Biochemist: What surface of the target does this binder cover?

Structural biologist: A largely hydrophobic patch formed by helices of a Crp/Fnr family transcriptional regulator from Pseudomonadota. The binder, a 63-residue minibinder, lays its first and third helices against it. Structures and binding effects alike are computed, so take them as plausible estimates, not measurements.

Biochemist: The target sequence is: MLLPTQNLSDEKRKLLKLYSALSEQDKLSLLAFAEFLLQRSVPDAEENKPTQLPEPKPIPRPEGESVVGAIKRLSESYHMLERSALLTETSSLMTAHVMHGRSAAEVIDELEALFKRHYEELVSTLREQ

The starting binder is: DDEDEEEEREEARRFMREALELILSDGSDEAIRRFYRRGRRGSRLVRVRASRFYFMYELARRQ

Each step edits the best binder so far, the parent. Edited residues are always the binder's, and what they touch is the target's.

We begin with Leu24 to Val and Arg49 to Gln. Leu24 packs against Ile71 and Arg83, and Arg49 against Met99. Is this predicted to bind worse than the parent?

Structural biologist: Yes, far worse, so the parent stays. Gln49 still meets Met99, but Val24 keeps only Arg83. Valine may be too short to reach Ile71, though the edits aren't tested separately.

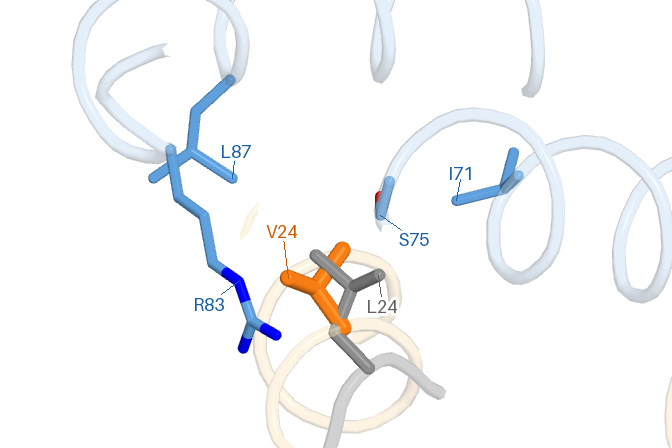
Leu24 to Val near target Ile71 and Arg83, with the old side chain gray, the new one orange and target residues blue. Throughout, dashed lines are the polar contacts of just the one model drawn; a bond that most other predictions lack is treated as absent in the text.

Biochemist: Leu20 sits against Ile71, Leu87, Thr90 and Ser91. Arg52 lies on Val98 and Met99, hydrogen bonding to the latter's backbone. Would Leu20 to Lys with Arg52 to Val be a gain or a loss?

Structural biologist: A large predicted loss, with no reliable placement of the binder. Lysine probably brings charge into a greasy spot, and valine's side chain cannot hydrogen bond.

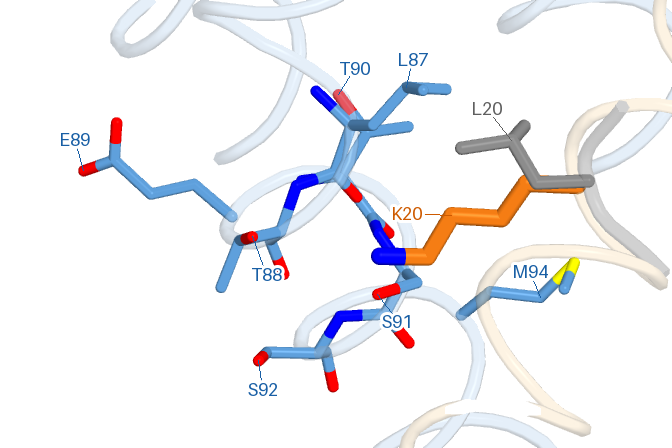
Leu20 to Lys, overlaid on the parent's pose, near target Leu87, Thr90 and Ser91.

Biochemist: Met16 touches Met94, and Glu21 touches Leu87. Do Met16 to Leu and Glu21 to Arg tighten or loosen the modelled complex?

Structural biologist: They loosen it greatly, and the binding geometry becomes uncertain. The charge reversal, on a helix that passes target Arg83, is one suspect, but either edit could be responsible.

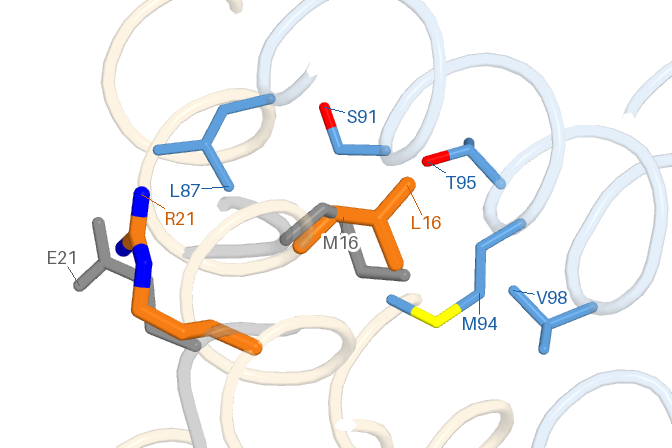
Met16 to Leu and Glu21 to Arg, overlaid on the parent's pose, near target Leu87 and Met94.

Biochemist: Take Arg17 to Ala, Leu20 to Thr, Arg52 to His and Phe53 to Met. Leu20 and Arg52 hold the contacts just described, while Arg17 grazes Leu87, Thr88 and Ser91, and Phe53 grazes Val98. A worse binder?

Structural biologist: Far worse in the prediction, with no trustworthy pose. Threonine is polar and favors helices poorly, and histidine lacks arginine's reach, but the cause can't be singled out.

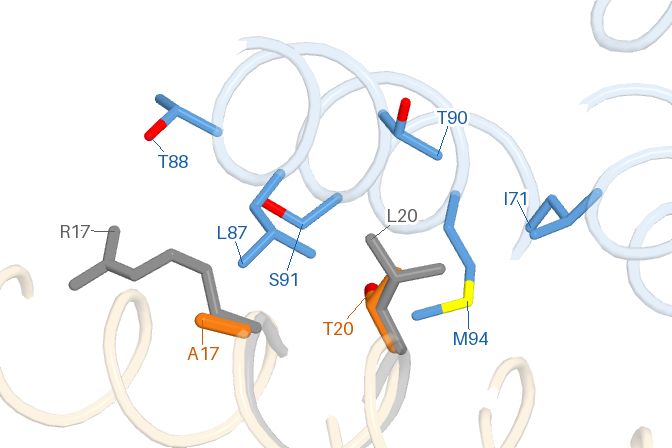
Leu20 to Thr and Arg17 to Ala, overlaid on the parent's pose, near target Ile71, Leu87 and Ser91.

Biochemist: What about Leu20 to Ala, at that same site by Ile71 and Ser91, with Arg37 to Glu, where there's no steady contact? Gain or loss?

Structural biologist: A large predicted gain, and this becomes the parent. Ala20 touches just Thr90 and Ser91. The backbones of binder Met16 and Arg17 now hydrogen bond to Ser91, although binder Arg52 loses its bond to Met99. A small, helix-friendly residue plausibly lets the first helix settle closer. Glu37 stays off the target but could help indirectly.

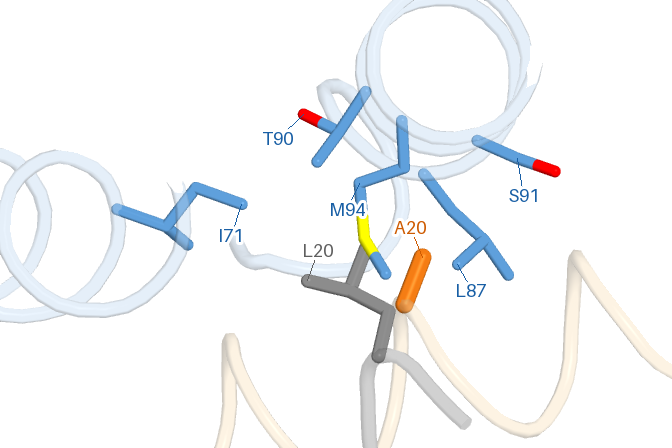
Leu20 to Ala near target Thr90, Ser91 and Met94.

Biochemist: Met16 now packs against Met94 besides bonding to Ser91, and Phe55 has no lasting contact. Do Met16 to Leu and Phe55 to Glu tighten or loosen things?

Structural biologist: They tighten the modelled complex, and both are carried forward. Leu16 spans Met94, Thr95, Val98 and Met99, while binder Ala12 and Arg13 also reach Met99. Leucine seems to suit this hydrophobic stretch, though Glu55, off the interface, may contribute. The earlier loss with Leu16 may therefore reflect Arg21, or having leucine at 20.

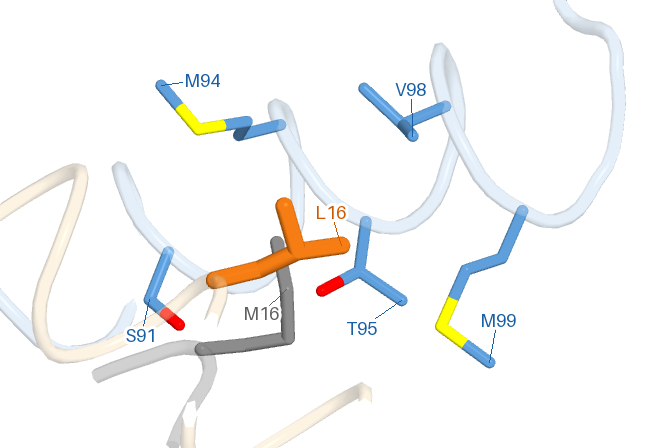
Met16 to Leu near target Met94, Thr95, Val98 and Met99.

Biochemist: In this parent, Leu24 nestles among Ile71, Leu86, Leu87 and Thr90, and Gln63 rests on Pro62. Is binding worse after Leu24 to Tyr and Gln63 to Met?

Structural biologist: Yes, far worse by prediction, and the binder finds no dependable position. Tyrosine's ring may be too bulky for that pocket, although the edit at the tail could matter too.

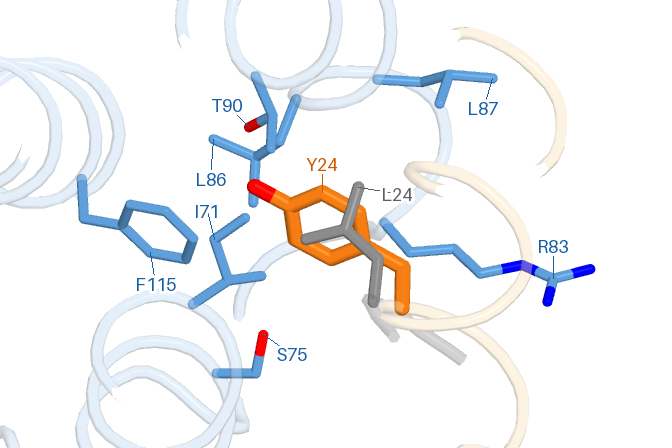
Leu24 to Tyr, overlaid on the parent's pose, near target Ile71, Leu86 and Leu87.

Biochemist: And Leu24 to Asp in that pocket, with Phe53 to Tyr, where the ring currently touches Val68? Gain or loss?

Structural biologist: A large computed loss, again without a credible pose. Burying a carboxylate among aliphatic side chains is costly, which makes Asp24 a likely contributor.

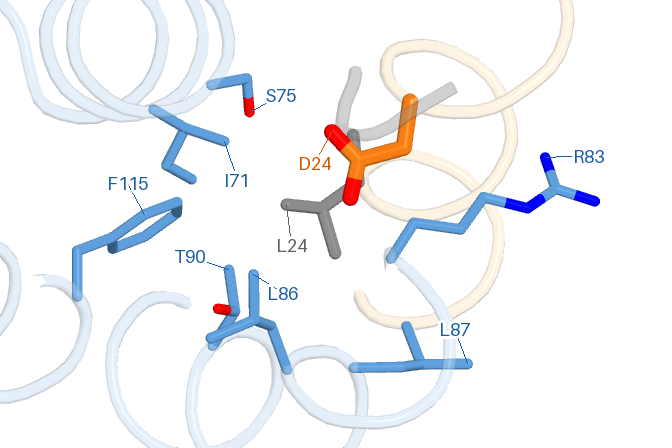
Leu24 to Asp, overlaid on the parent's pose, near target Ile71, Leu86 and Leu87.

Biochemist: Next come Arg13 to Phe, Arg17 to Lys, Tyr57 to Gly and Gln63 to Lys. Arg13 touches Met99, Tyr57 touches Val68, and Gln63 touches Pro62. Arg17 lies along Leu87 and Ser91 and hydrogen bonds to Thr88. Tighter or looser?

Structural biologist: Much looser in the model. Phe13 shifts to Thr95, Lys17 lacks the Thr88 bond, Gly57 gives up Val68, and Lys63 drifts free. Binder Asp29 gains a salt bridge to Lys72, which apparently can't compensate. Glycine may also weaken the third helix.

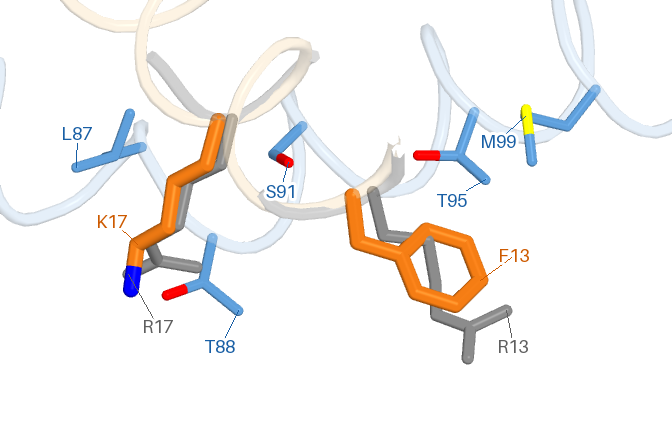
Arg17 to Lys and Arg13 to Phe near target Thr88, Thr95 and Met99.

Biochemist: Consider Ser25 to Asn, Arg40 to Gln, Ser51 to Asp and Met56 to Leu. Ser25 brushes Arg83, and Arg40 and Ser51 make no steady contact. Met56 meets Ser66, Val68 and His97, with its backbone bonded to Ser66. Does it bind worse?

Structural biologist: No, about the same is expected, and the parent stays. Leu56 keeps Ser66 and Val68 but loses His97, while Asn25 settles against Arg83. Small gains and losses may cancel.

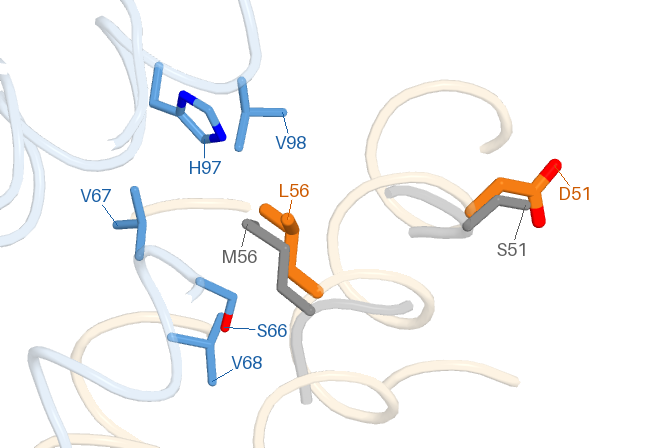
Met56 to Leu and Ser51 to Asp, with target Ser66, Val68 and His97.

Biochemist: Ala20 sits against Thr90 and Ser91, and Tyr57 against Val68. Would Ala20 to Met with Tyr57 to Ile be a gain or a loss?

Structural biologist: A large predicted loss, with no settled arrangement. Methionine probably crowds the close approach that alanine allows, though replacing Tyr57 could also hurt.

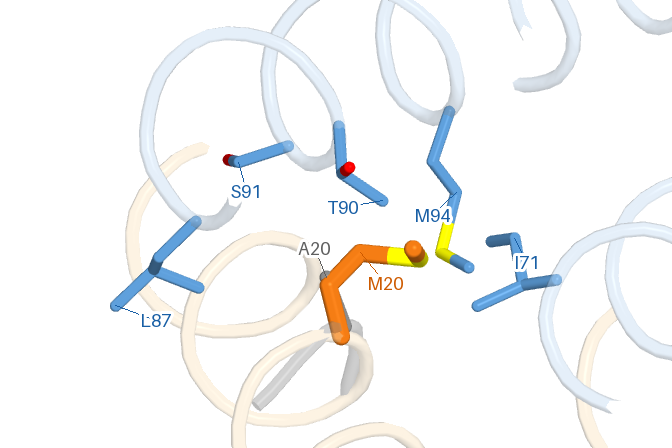
Ala20 to Met, overlaid on the parent's pose, near target Thr90, Ser91 and Met94.

Biochemist: Now Asp1 to Gly, Arg49 to Ala, Ser51 to Gln and Leu59 to Ile. Arg49 lies on Val98 and Met99, Leu59 skims Gly64 and Ser66, and the others have no regular partner. Do they tighten or loosen the complex?

Structural biologist: They tighten it in the model, giving a new parent. Ala49 only grazes Val98, and Ile59 packs against Ser66. Binder Arg52 trades a hydrogen bond to His97 for one to Val98's backbone, and binder Met56 adds Val67. The third helix may seat better, but no single edit can claim that.

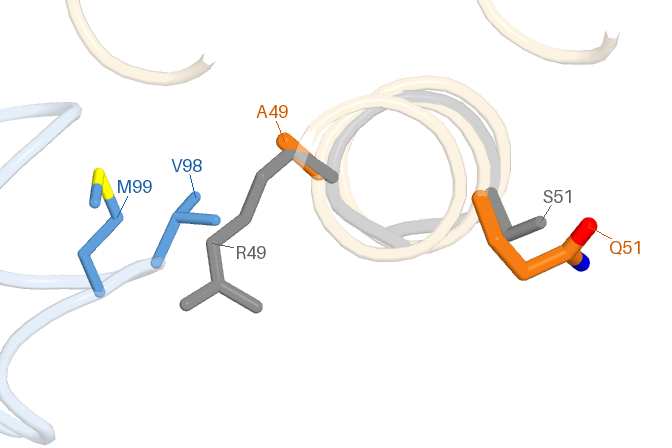
Arg49 to Ala and Ser51 to Gln, with target Val98 and Met99.

Biochemist: Leu24 fills its pocket and also contacts Arg83, including a hydrogen bond from its own backbone. Arg52 holds Val98. Is the binder worse after Leu24 to Arg and Arg52 to Lys?

Structural biologist: Yes, predicted to be far worse, with no convincing pose. Arg24 would put positive charge in a hydrophobic pocket beside Arg83, and lysine may not reproduce Arg52's hydrogen bonding.

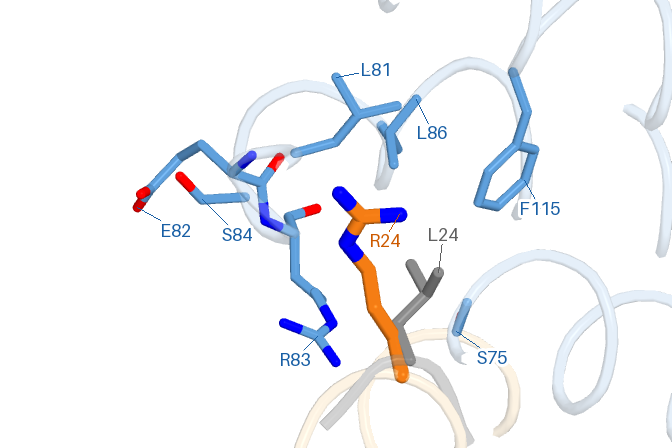
Leu24 to Arg, overlaid on the parent's pose, near target Ser75, Arg83 and Leu86.

Biochemist: Arg13 lies across Thr95 and Met99, and Ala19 just reaches Met94. Are Arg13 to Lys and Ala19 to Gly a gain or a loss?

Structural biologist: Neither, by prediction, so they aren't kept. Lys13 retains both partners, suggesting that the long aliphatic stem is what counts. Gly19 gives up only a marginal contact.

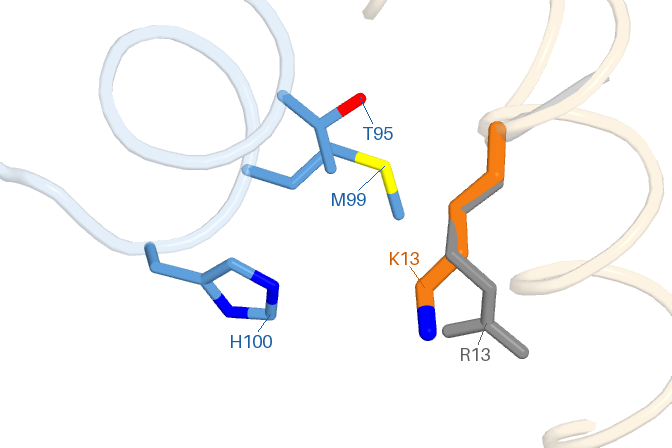
Arg13 to Lys near target Thr95 and Met99.

Biochemist: Ile23 touches Val68, Ile71 and Lys72, and Ile59 touches Ser66. Do Ile23 to Val and Ile59 to Met tighten or loosen the complex?

Structural biologist: Neither; modelled binding is about unchanged, and the parent stands. Both residues keep their partners, so these sites seem to accept modest changes in hydrophobic shape.

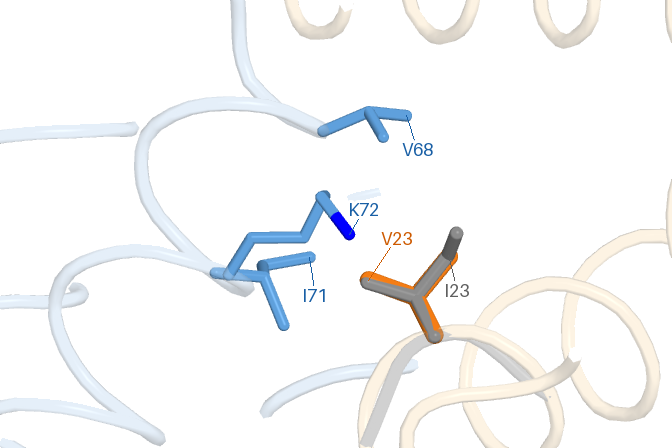
Ile23 to Val near target Val68, Ile71 and Lys72.

Biochemist: Suppose Ile23 to Val comes with Phe53 to Arg, Met56 to Phe and Ile59 to Leu. Ile23 and Ile59 sit as before, Phe53 touches Val68, and Met56 covers Ser66, Val67, Val68 and His97. A worse binder?

Structural biologist: Yes, far worse in the prediction, and its placement is unreliable. Val23 and Leu59 were each tolerated before, so suspicion falls on the charge at 53 or the rigid ring at 56.

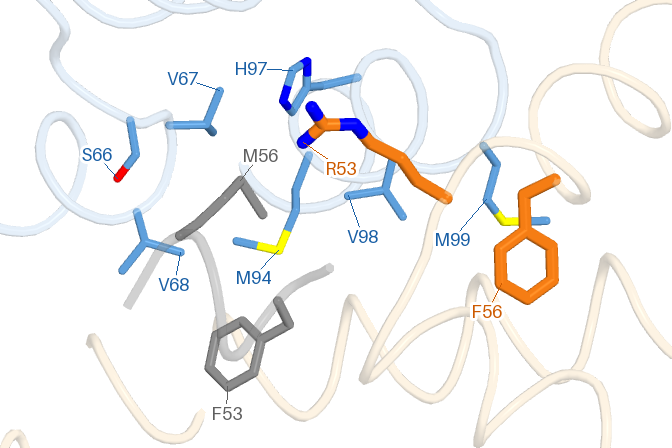
Met56 to Phe and Phe53 to Arg, overlaid on the parent's pose, near target Val68, Met94 and His97.

Biochemist: Leu16 spans Met94, Thr95, Val98 and Met99, with Phe53 on Val68. Would Leu16 to Trp and Phe53 to Tyr be a gain or a loss?

Structural biologist: A large predicted loss. Tyr53 keeps Val68, but Trp16 loses Thr95. Elsewhere, binder Ala20 leaves Thr90, Leu24 stops packing against Arg83, and Met56 leaves Val67. Tryptophan may wedge the surfaces apart, though tyrosine's hydroxyl isn't cleared of blame.

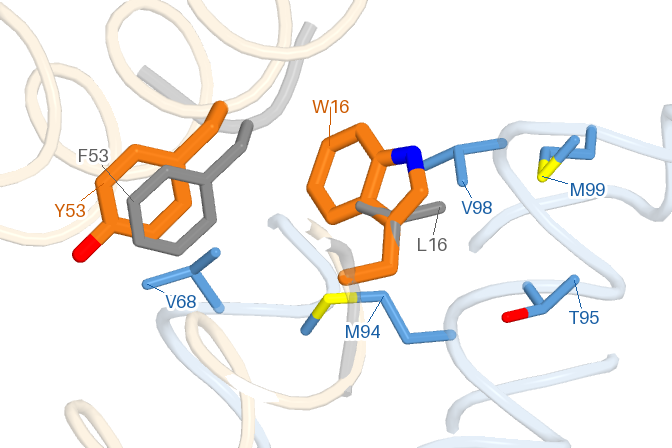
Leu16 to Trp and Phe53 to Tyr near target Val68, Met94 and Thr95.

Biochemist: Glu8 has no steady partner, and Arg9 touches Met99. Do Glu8 to Gln and Arg9 to Ile tighten or loosen things?

Structural biologist: Neither; computed binding is about level, so the parent remains. Ile9 keeps Met99, while binder Arg13 loses it. This edge apparently doesn't require a charge at 9.

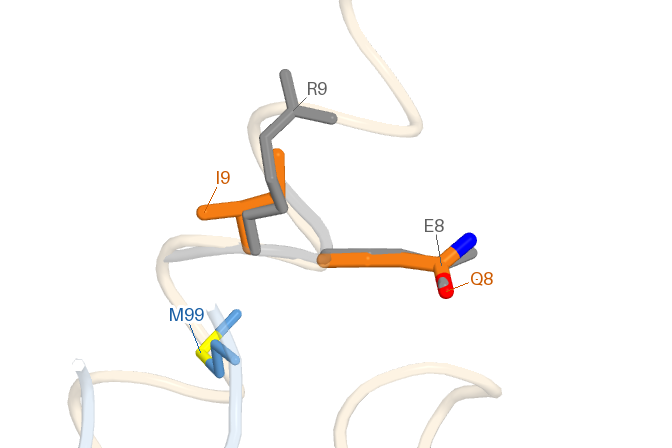
Arg9 to Ile and Glu8 to Gln, with target Met99.

Biochemist: Which design is best overall?

Structural biologist: The parent from step twelve, predicted to bind far better than the start, with a confidently modelled interface. It carries Gly1, Leu16, Ala20, Glu37, Ala49, Gln51, Glu55 and Ile59.

Its sequence is: GDEDEEEEREEARRFLREAAELILSDGSDEAIRRFYERGRRGSRLVRVAAQRFYEMYEIARRQ

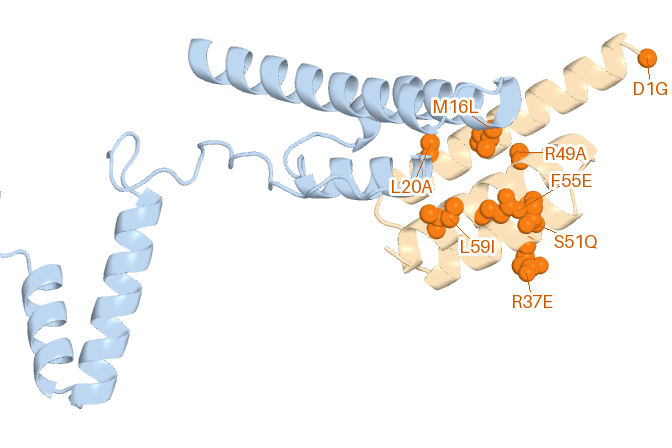
The final complex, with the target pale blue, the binder pale orange and side chains that differ from the start as orange spheres.

Biochemist: So what does this target want from a binder?

Structural biologist: The predictions favor well-fitted aliphatic side chains along the binder's first helix: leucine at 16 against target Met94 through Met99, small alanine at 20 against Thr90 and Ser91, isoleucine or valine at 23, and leucine at 24 in the pocket by Ile71, Leu86 and Leu87. On the third helix, they favor Phe53 and methionine or leucine at 56, over target Val68. Binder Arg17 and Arg52 supply hydrogen bonds to Thr88 and Val98's backbone, while binder positions 9, 13 and 59 look more forgiving.

They disfavor large aromatics at 16, 24 and 56, long or polar residues at 20, shortening 24, and charge at 24 or 53. Since the edits always come in groups, each of these preferences is an inference.